Designing a minibinder against antitermination protein Q

The starting design is a helical minibinder of 93 residues, modelled with its first and fourth helices resting against a helix of the target, antitermination protein Q from Alteromonas. Every structure and outcome here comes from computation, and none from measurement.

The target sequence, which may be a single domain of the protein: MKDVNQDTSETETLLNEWGKWARMGLGLNIGRGDSNNVYFINDDMALLIDRLVAELKRDRPLLASIVVMYYRSDYNYPMLANALKIGETKARSLHKSAICWIDGALVGFTLEVNIA

The starting binder sequence: MSEKARRYVDKLVEILRELNANFRAGAPDSIAVEIGERALEIVREAIADADDPDVIEILEDLEANIEDLGGETTFPSLMHFVKKAIKAIKKAQ

Structure prediction before any mutation:
């Protein structure tokens, strides 16, 4: 892999936005106009990401845990390594694998919605 | 986009649709491995046919990624790399 971060940047943006959306709870419609806290994900897309994370949990529960901890709970790699009892290098690798899985799974739900 | 590059993109899009259909149907990972093997044949033929060095590099990257997945291929992981290649070819043209 030559440049994984550039290959998945749109999906990482969605996951960051999904994390913000999840932390503020479902159904929050207001207070998202501040540029520093604006997210580009509407409720339908956020629920899609939530469903994909649930699907990932059924097949690859460790990857799903990394997604939730990294994007919803703002864990960094040392915190992931500690919580999951794995090395930081493995945490980075699994994080990349999880992003790729979500990115690929989004194909059937149209990527044009990701650009707003 | 050149006619050759359009043909490669069309074949890759067809692979991507097949992968997605099987993924949504709940097909076993062994089917993803089989599609990956077929995709490798298509990619290798495209590398041999291509004239544009940027397109060749993109296809060689896809070939390497499919080979790296091997027996651990899942539908989403393969879809990720196939989609990445389609976008890259379109951008290079």
């Amino acid at each position: 892999m030559k440049d994984v971060n550039q290959d998945t940047s749109e999906t990482e943006t969605l996951l960051n936005e999904w994390g913000k959306w999840a932390r503020m709870g479902l159904g929050l419609n207001i207070g998202r106009g501040d540029s520093n806290n604006v997210y580009f994900i509407n409720d339908d897309m956020a629920l899609l990401i939530d469903r994909l994370v649930a699907e990932l949990k059924r097949d690859r529960p460790l990857l799903a845990s990394i997604v939730v901890m990294y994007y919803r709970s703002d864990y960094n790699y040392p915190m992931l390594a500690n919580a999951l009892k794995i090395g930081e290098t493995k945490a980075r690798s699994l994080h990349k694998s999880a992003i790729c899985w979500i990115d690929g799974a989004l194909v059937g739900f149209t990527l044009e919605v990701n650009i707003a | 986009m050149s006619e050759k590059a359009r043909r490669y993109v069309d074949k890759l899009v067809e692979i991507l649709r097949e992968l997605n259909a099987n993924f949504r149907a709940g097909a076993p990972d062994s089917i993803a491995v089989e599609i990956g093997e077929r995709a490798l044949e298509i990619v290798r033929e495209a590398i041999a046919d291509a004239d544009d060095p940027d397109v060749i590099e993109i296809l060689e990257d896809l070939e390497a990624n499919i080979e790296d997945l091997g027996g651990e291929t899942t539908f989403p992981s393969l879809m990720h790399f196939v989609k990445k290649a389609i976008k890259a070819i379109k951008k290079a043209q």

Along the binder's first helix, Leu16, Asn20, Phe23 and Arg24 lie against target Val107, Gly108, Ala105 and Phe109, respectively. On its fourth helix, Pro76 meets target Trp101 and Ala105, Met79 covers target Gly104, and His80 touches target Cys100 while hydrogen bonding to Asp103. Further along, binder Lys83 leans on target Val107 and forms a salt bridge with Asp103, and binder Lys84 pairs with target Asp7. Each design below makes its substitutions in the current lead, the best binder up to that point.

1. Is predicted binding to the target diminished in the Phe23Val/Met79Ile design? Yes, it is, and the starting design remains the current lead. Phe23 in the first helix and Met79 in the fourth normally cover target Ala105 and Gly104, but the new design cannot be placed reliably on the target. Both replacements branch close to the backbone and may lack the reach to meet such small residues. Because they arrive together, neither can be blamed alone.

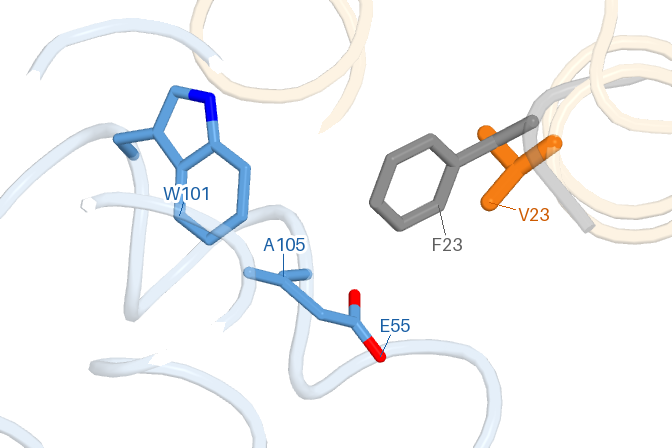
Phe23Val, laid onto the earlier design's pose, with the old side chain gray, the new one orange, and target Glu55, Trp101 and Ala105 blue. These views use one predicted model apiece and draw its polar contacts as dashes; the discussion ignores those that don't recur across predictions.

2. Can you tell me what Pro76Ile/Met79Ser does to predicted affinity? It lowers it greatly, and both substitutions are dropped. The original fourth-helix residues cover target Trp101, Gly104 and Ala105, and without them no dependable pose emerges. Isoleucine replaces a compact ring with a branched chain, while serine removes most of methionine's nonpolar surface. Either could spoil the fit.

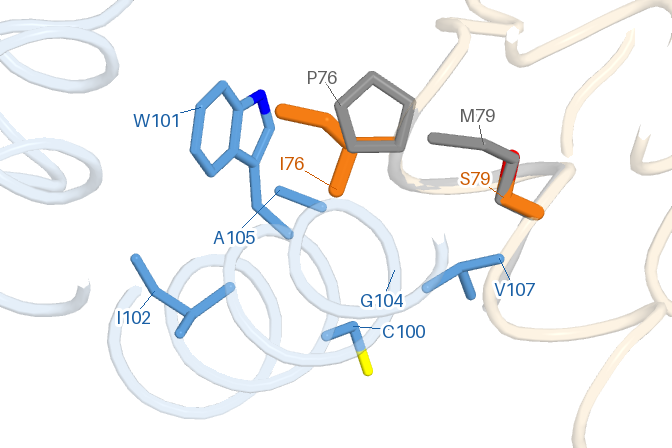
Pro76Ile/Met79Ser, overlaid on the earlier pose, near target Trp101, Gly104, Ala105 and Val107.

3. Which better describes Glu57Arg/Pro76Asp: a stronger predicted binder than the current lead, or a weaker one? A much weaker one, so it is set aside. Glu57, in the third helix, has no consistent contact to lose, whereas Pro76 sits against target Trp101 and Ala105. A charged aspartate on that nonpolar patch is the likelier cause, although the new pose is uncertain and the two effects cannot be separated.

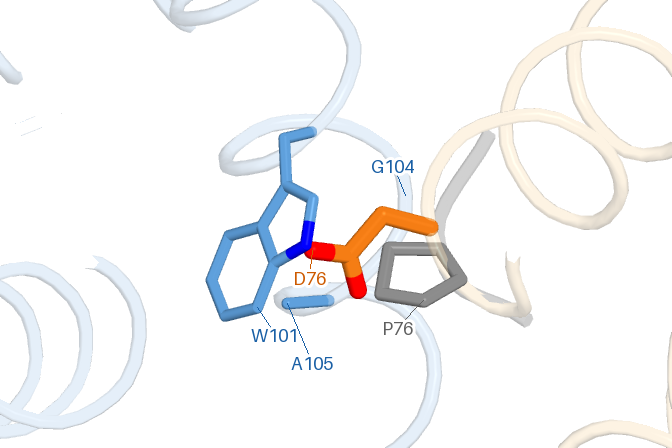
Pro76Asp, overlaid on the earlier pose, with target Trp101, Gly104 and Ala105.

4. It is a basic question, but what does Pro76Gly alone do to predicted affinity? It reduces it sharply, and proline stays. Glycine has no side chain to offer target Trp101 and Ala105, and the model finds no convincing placement. Proline also restrains the backbone, which glycine leaves flexible. Together with the isoleucine and aspartate designs, this suggests that the site suits a small, rigid, nonpolar ring.

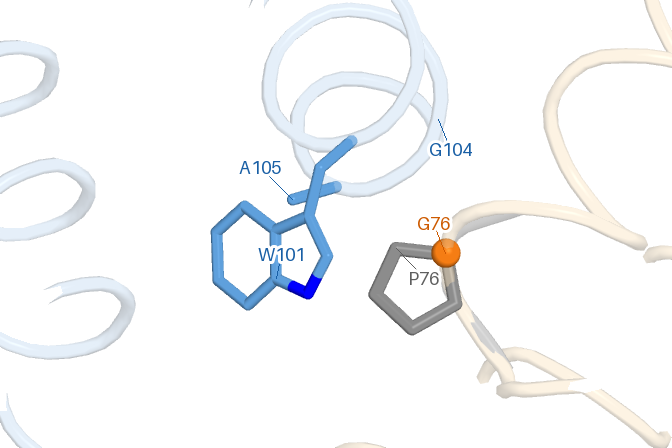
Pro76Gly, overlaid on the earlier pose, beside target Trp101, Gly104 and Ala105.

5. Is modelled binding diminished in the Leu16Met design? Yes, severely, and the current lead is unchanged. Leu16, in the first helix, rests on target Val107, while the methionine version has no trustworthy pose. Both side chains are hydrophobic and similar in size, so leucine's branching and lower flexibility may matter, but there are no new contacts to confirm this.

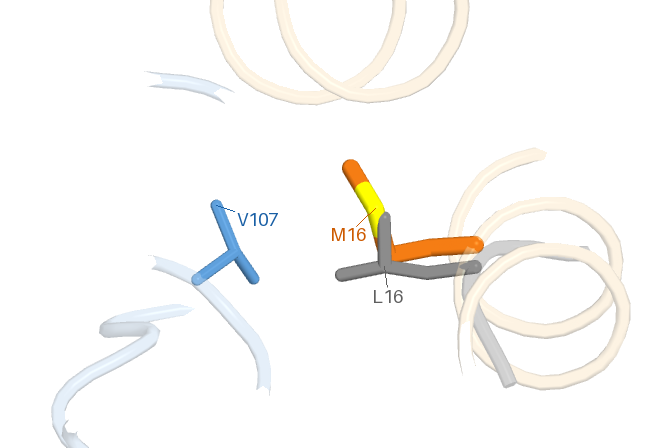
Leu16Met beside target Val107.

6. Who can tell me what Leu16Gln/Met79Phe does to expected affinity? It lowers it, and neither substitution is kept. Glutamine brings a polar amide to the spot where leucine meets target Val107, and phenylalanine puts a stiff ring where methionine lies over target Gly104. Burying the amide or accommodating the ring could each be costly, though with no reliable pose both remain conjecture.

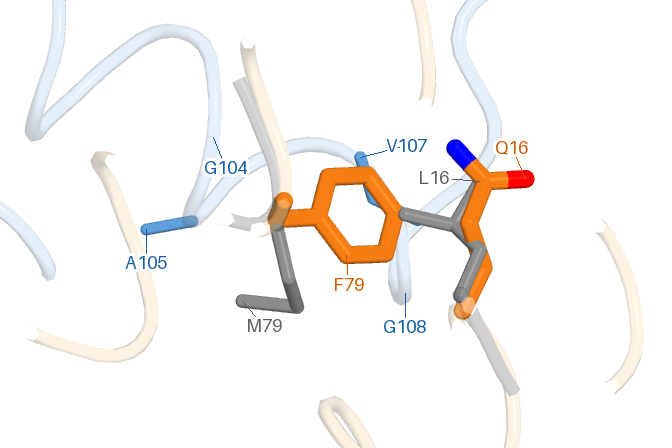
Leu16Gln/Met79Phe, overlaid on the earlier pose, with target Gly104, Ala105, Val107 and Gly108.

7. Is Lys84Asn predicted to bind more strongly than the current lead, or more weakly? More strongly, and it becomes the current lead. This fourth-helix position gives up its salt bridge with target Asp7, which the shorter asparagine only grazes, while binder Met79 gains a contact with target Val107. Salt bridges open to water often contribute little, so releasing this one may let the helix settle better elsewhere.

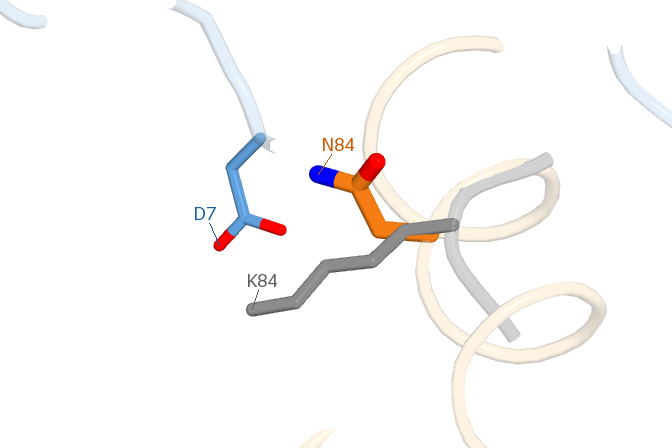
Lys84Asn beside target Asp7.

8. Forgive a simple question, but what does Lys83Tyr do to computed affinity? It raises it greatly, and Tyr83 joins Asn84 in the current lead. Lysine's salt bridge to target Asp103 disappears, but tyrosine still touches Val107 and also reaches Asn114 and Ile115. Its broad ring plausibly suits this largely nonpolar stretch of the target helix.

The rest of the interface adjusts too. Binder Arg17 now lies against target Leu111, and binder Asn20 hydrogen bonds to the backbone of target Gly108. Meanwhile, binder Leu16 and Met79 come away from target Val107, and Met79 also leaves Gly104.

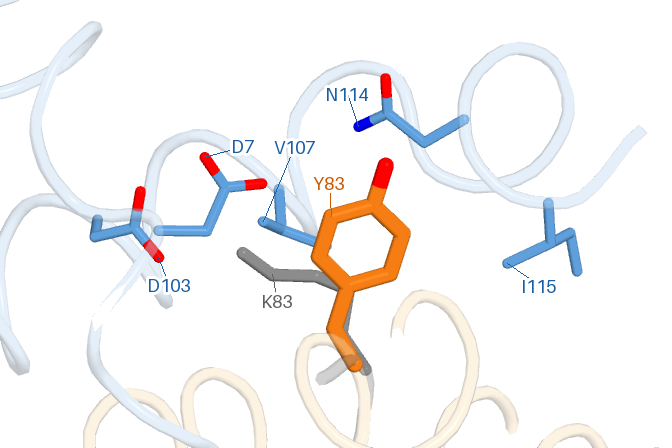
Lys83Tyr with target Asp7, Asp103, Val107, Asn114 and Ile115.

9. Is predicted binding diminished in the Val13Ile/Lys90Arg design? No, it is enhanced, and both substitutions are carried forward. In the first helix, isoleucine keeps valine's contact with target Ile115 and offers more nonpolar surface. In the fourth, lysine only brushes target Ile115 and Ala116, whereas arginine hydrogen bonds to the Ile115 backbone. Either or both may account for the gain, which comes even though binder Phe81 leaves target Asn5 and binder Lys87 loses a salt bridge to target Asp7.

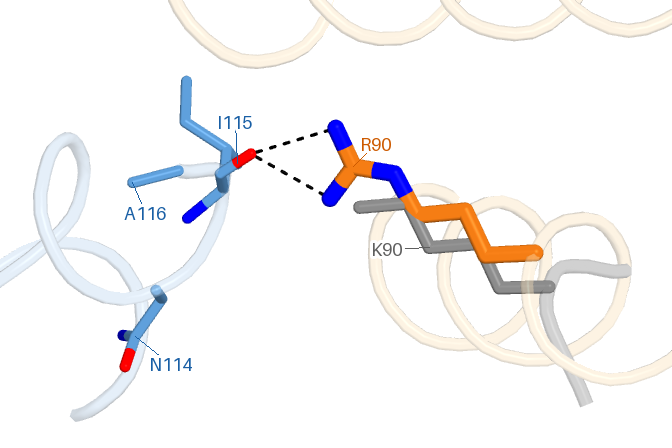
Lys90Arg near target Asn114, Ile115 and Ala116.

10. Can you tell me what the reversal Tyr83Lys does to predicted affinity? It lowers it steeply, so tyrosine stays. Lysine recovers the salt bridge with target Asp103 and keeps Val107, but forfeits Asn114 and Ile115. Binder Leu16 and Met79 return to their original partners, while binder Asn20 loses its hold on target Gly108 and binder Arg17 loses the salt bridge it makes with target Glu112 in the current lead. The arrangement around tyrosine appears to be worth much more than the restored charge pair.

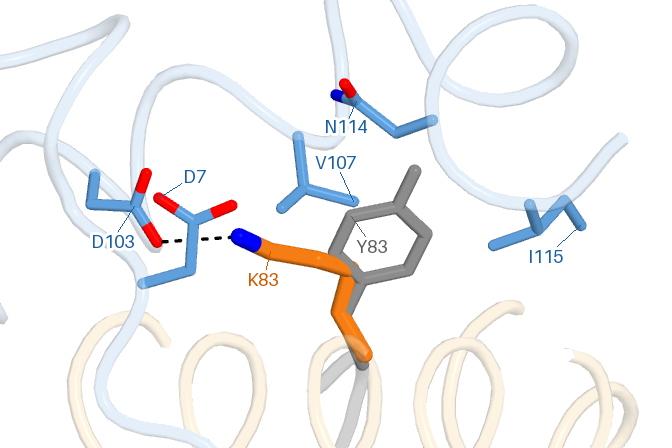
Tyr83Lys with target Asp7, Asp103, Val107, Asn114 and Ile115.

11. Which better describes Phe23Leu: a stronger modelled binder than the current lead, or a weaker one? A weaker one, and phenylalanine is retained. Its ring extends from the first helix to target Trp101 and Ala105, whereas leucine makes no lasting contact. Binder Arg17 picks up target Ile115 without making up the difference. Position 23 seems to need reach as well as hydrophobicity, which also fits the earlier design with valine.

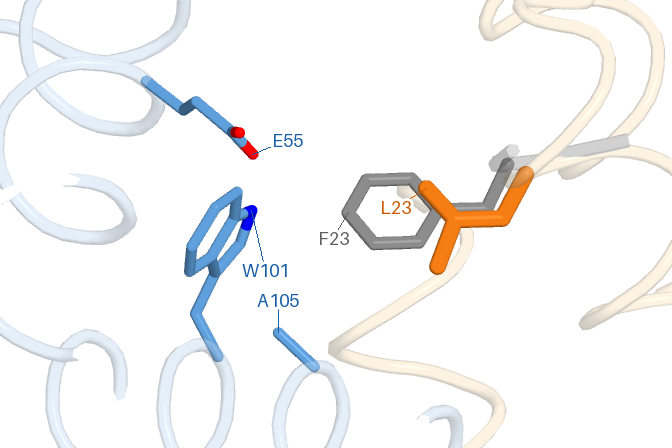
Phe23Leu near target Glu55, Trp101 and Ala105.

12. Another basic question: what does Tyr83Asp do to expected affinity? It reduces it greatly, and the current lead stands. Aspartate still touches target Val107 but, like lysine, misses Asn114 and Ile115. Binder Ile13, Arg17 and Asn20 also lose their links to target Ile115, Glu112 and Leu111, respectively. New contacts from binder Leu16 and Arg24, including a salt bridge from the latter to target Glu55, do not compensate. Since both charges fare poorly here, the missing ring is the likely explanation.

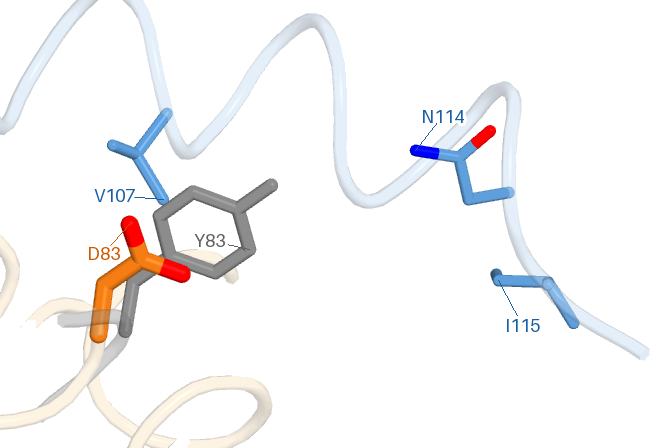
Tyr83Asp with target Val107, Asn114 and Ile115.

13. Is computed binding diminished in the Glu72Gln design? No, it is about the same, and the substitution is not adopted. This binder loop position only skims target Arg60, whether it carries the acid or the amide, so its charge probably contributes little. A new hydrogen bond from binder Asp61 to target Asn5 brings no evident benefit.

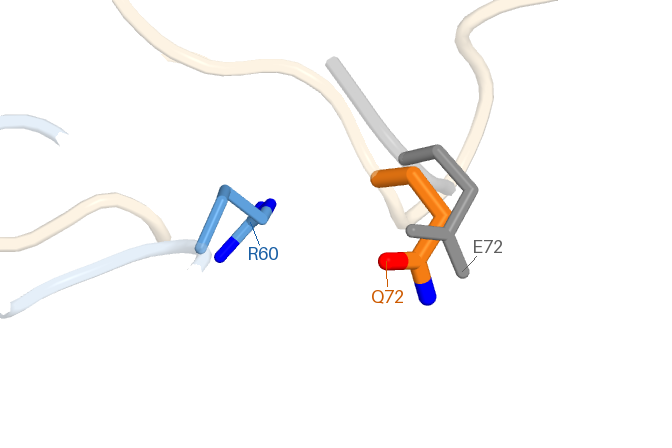
Glu72Gln beside target Arg60.

14. Who can say what Arg17Tyr/Arg90Trp does to predicted affinity? It lowers it sharply, so both arginines stay. In the first helix, Tyr17 touches target Leu111 and Ile115 but cannot form arginine's salt bridge with Glu112. In the fourth, Trp90 loses the hydrogen bond to the target Ile115 backbone and finds no stable partner. Binder Ile13 and Tyr83 also slip off Ile115, and Tyr83 off Asn114, although binder Arg24 takes up Glu112. Either bulky ring might be disturbing this end of the interface.

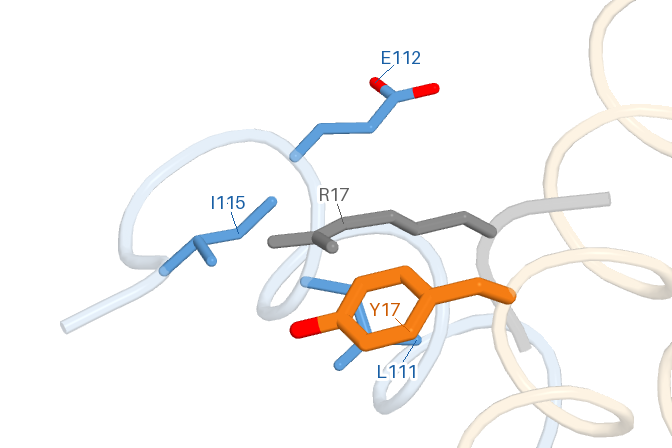
Arg17Tyr with target Leu111, Glu112 and Ile115.

15. Is Arg17Phe a stronger predicted binder than the current lead, or a weaker one? A far weaker one, and it is discarded. Phenylalanine preserves the contact with target Leu111, and binder Leu16 gains one with target Ile115, but the salt bridge to Glu112 is gone. This time position 17 changes alone. Arginine appears to do double duty, laying its hydrocarbon stem on the leucine and presenting its charged tip to the glutamate.

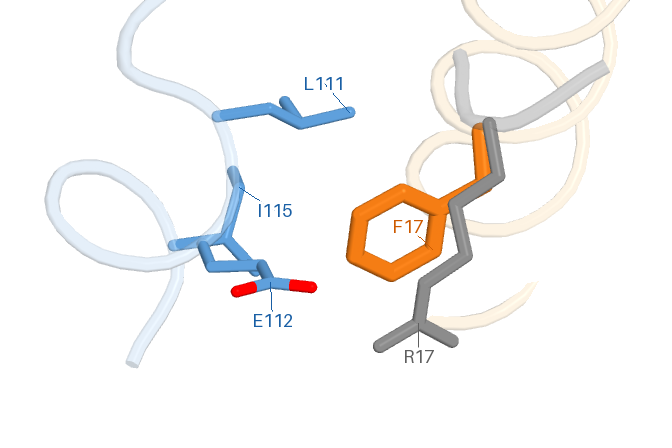
Arg17Phe with target Leu111, Glu112 and Ile115.

16. Excuse the plain question, but what does Asp61Ile do to modelled affinity? It leaves it essentially alone, and the current lead keeps aspartate. This third-helix position shifts its contact from target Val4 to Asn5, and binder Ile58 and Asn84 gain hydrogen bonds to Asn5 as well. These target residues lie in a loop near the start of the chain, where flexibility may make added contacts worth little.

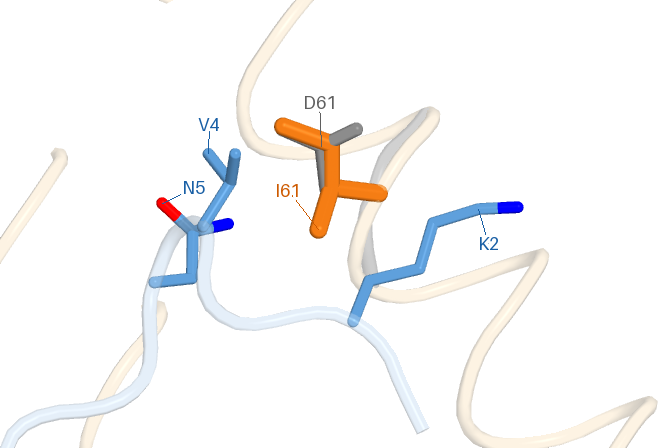
Asp61Ile near target Lys2, Val4 and Asn5.

17. Is predicted binding diminished in the Ile13Ala design? Yes, it is, and isoleucine stays. Isoleucine reaches from the first helix to sit against target Ile115, which alanine's methyl group scarcely meets. Binder Arg17 and Arg90 move in on Ile115 but apparently cannot replace a larger hydrophobic side chain at position 13.

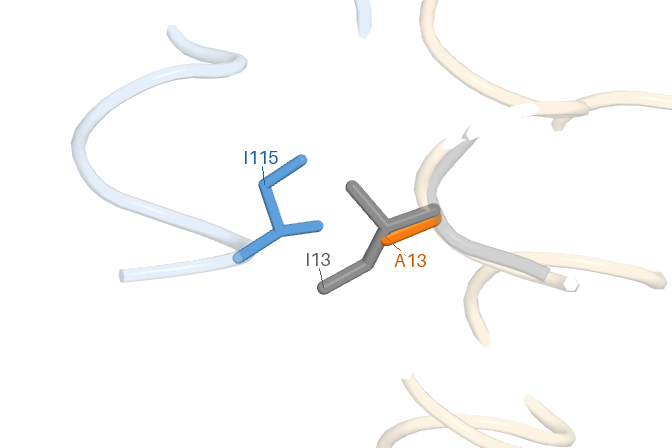
Ile13Ala beside target Ile115.

The best design overall is design 9, which carries Val13Ile/Lys83Tyr/Lys84Asn/Lys90Arg. It is predicted to bind far better than the starting design, and its interface is modelled with confidence.

Its sequence: MSEKARRYVDKLIEILRELNANFRAGAPDSIAVEIGERALEIVREAIADADDPDVIEILEDLEANIEDLGGETTFPSLMHFVYNAIKAIRKAQ

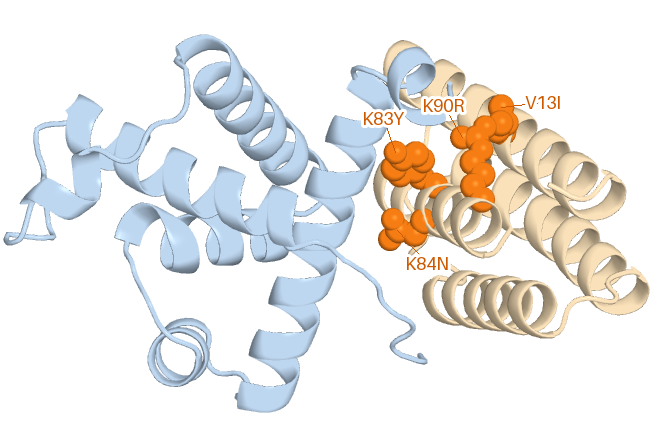
The whole final complex, with the target pale blue, the binder pale orange, and the side chains that differ from the start as orange spheres.

So what does this target want from a binder? The predictions favor close coverage of the target helix from Cys100 to Ile115. At one end, they favor a rigid proline at binder position 76 and an aromatic phenylalanine at 23, both against target Trp101 and Ala105. At the other, they favor tyrosine at 83, spanning target Val107, Asn114 and Ile115, arginine at 17 for target Leu111 and Glu112, and a sizeable hydrophobic residue at 13 for target Ile115. Asparagine is preferred to lysine at 84. Arginine at 90 bonds to the target backbone, though its benefit is never separated from that of Ile13. Binder Asn20 and His80 supply hydrogen bonds to target Gly108 and Asp103, but no substitution tests them.

The predictions disfavor shrinking positions 13 or 23, replacing Pro76, putting lysine or aspartate at 83, and trading Arg17 for an aromatic ring. They also argue for keeping Leu16, where even methionine is costly in the starting design. Changes at 61 and 72, which face target loops, make little predicted difference, and the modelled value of a salt bridge depends on its place: the one from Arg17 to target Glu112 appears worth protecting, while those to target Asp7 and Asp103 can be given up.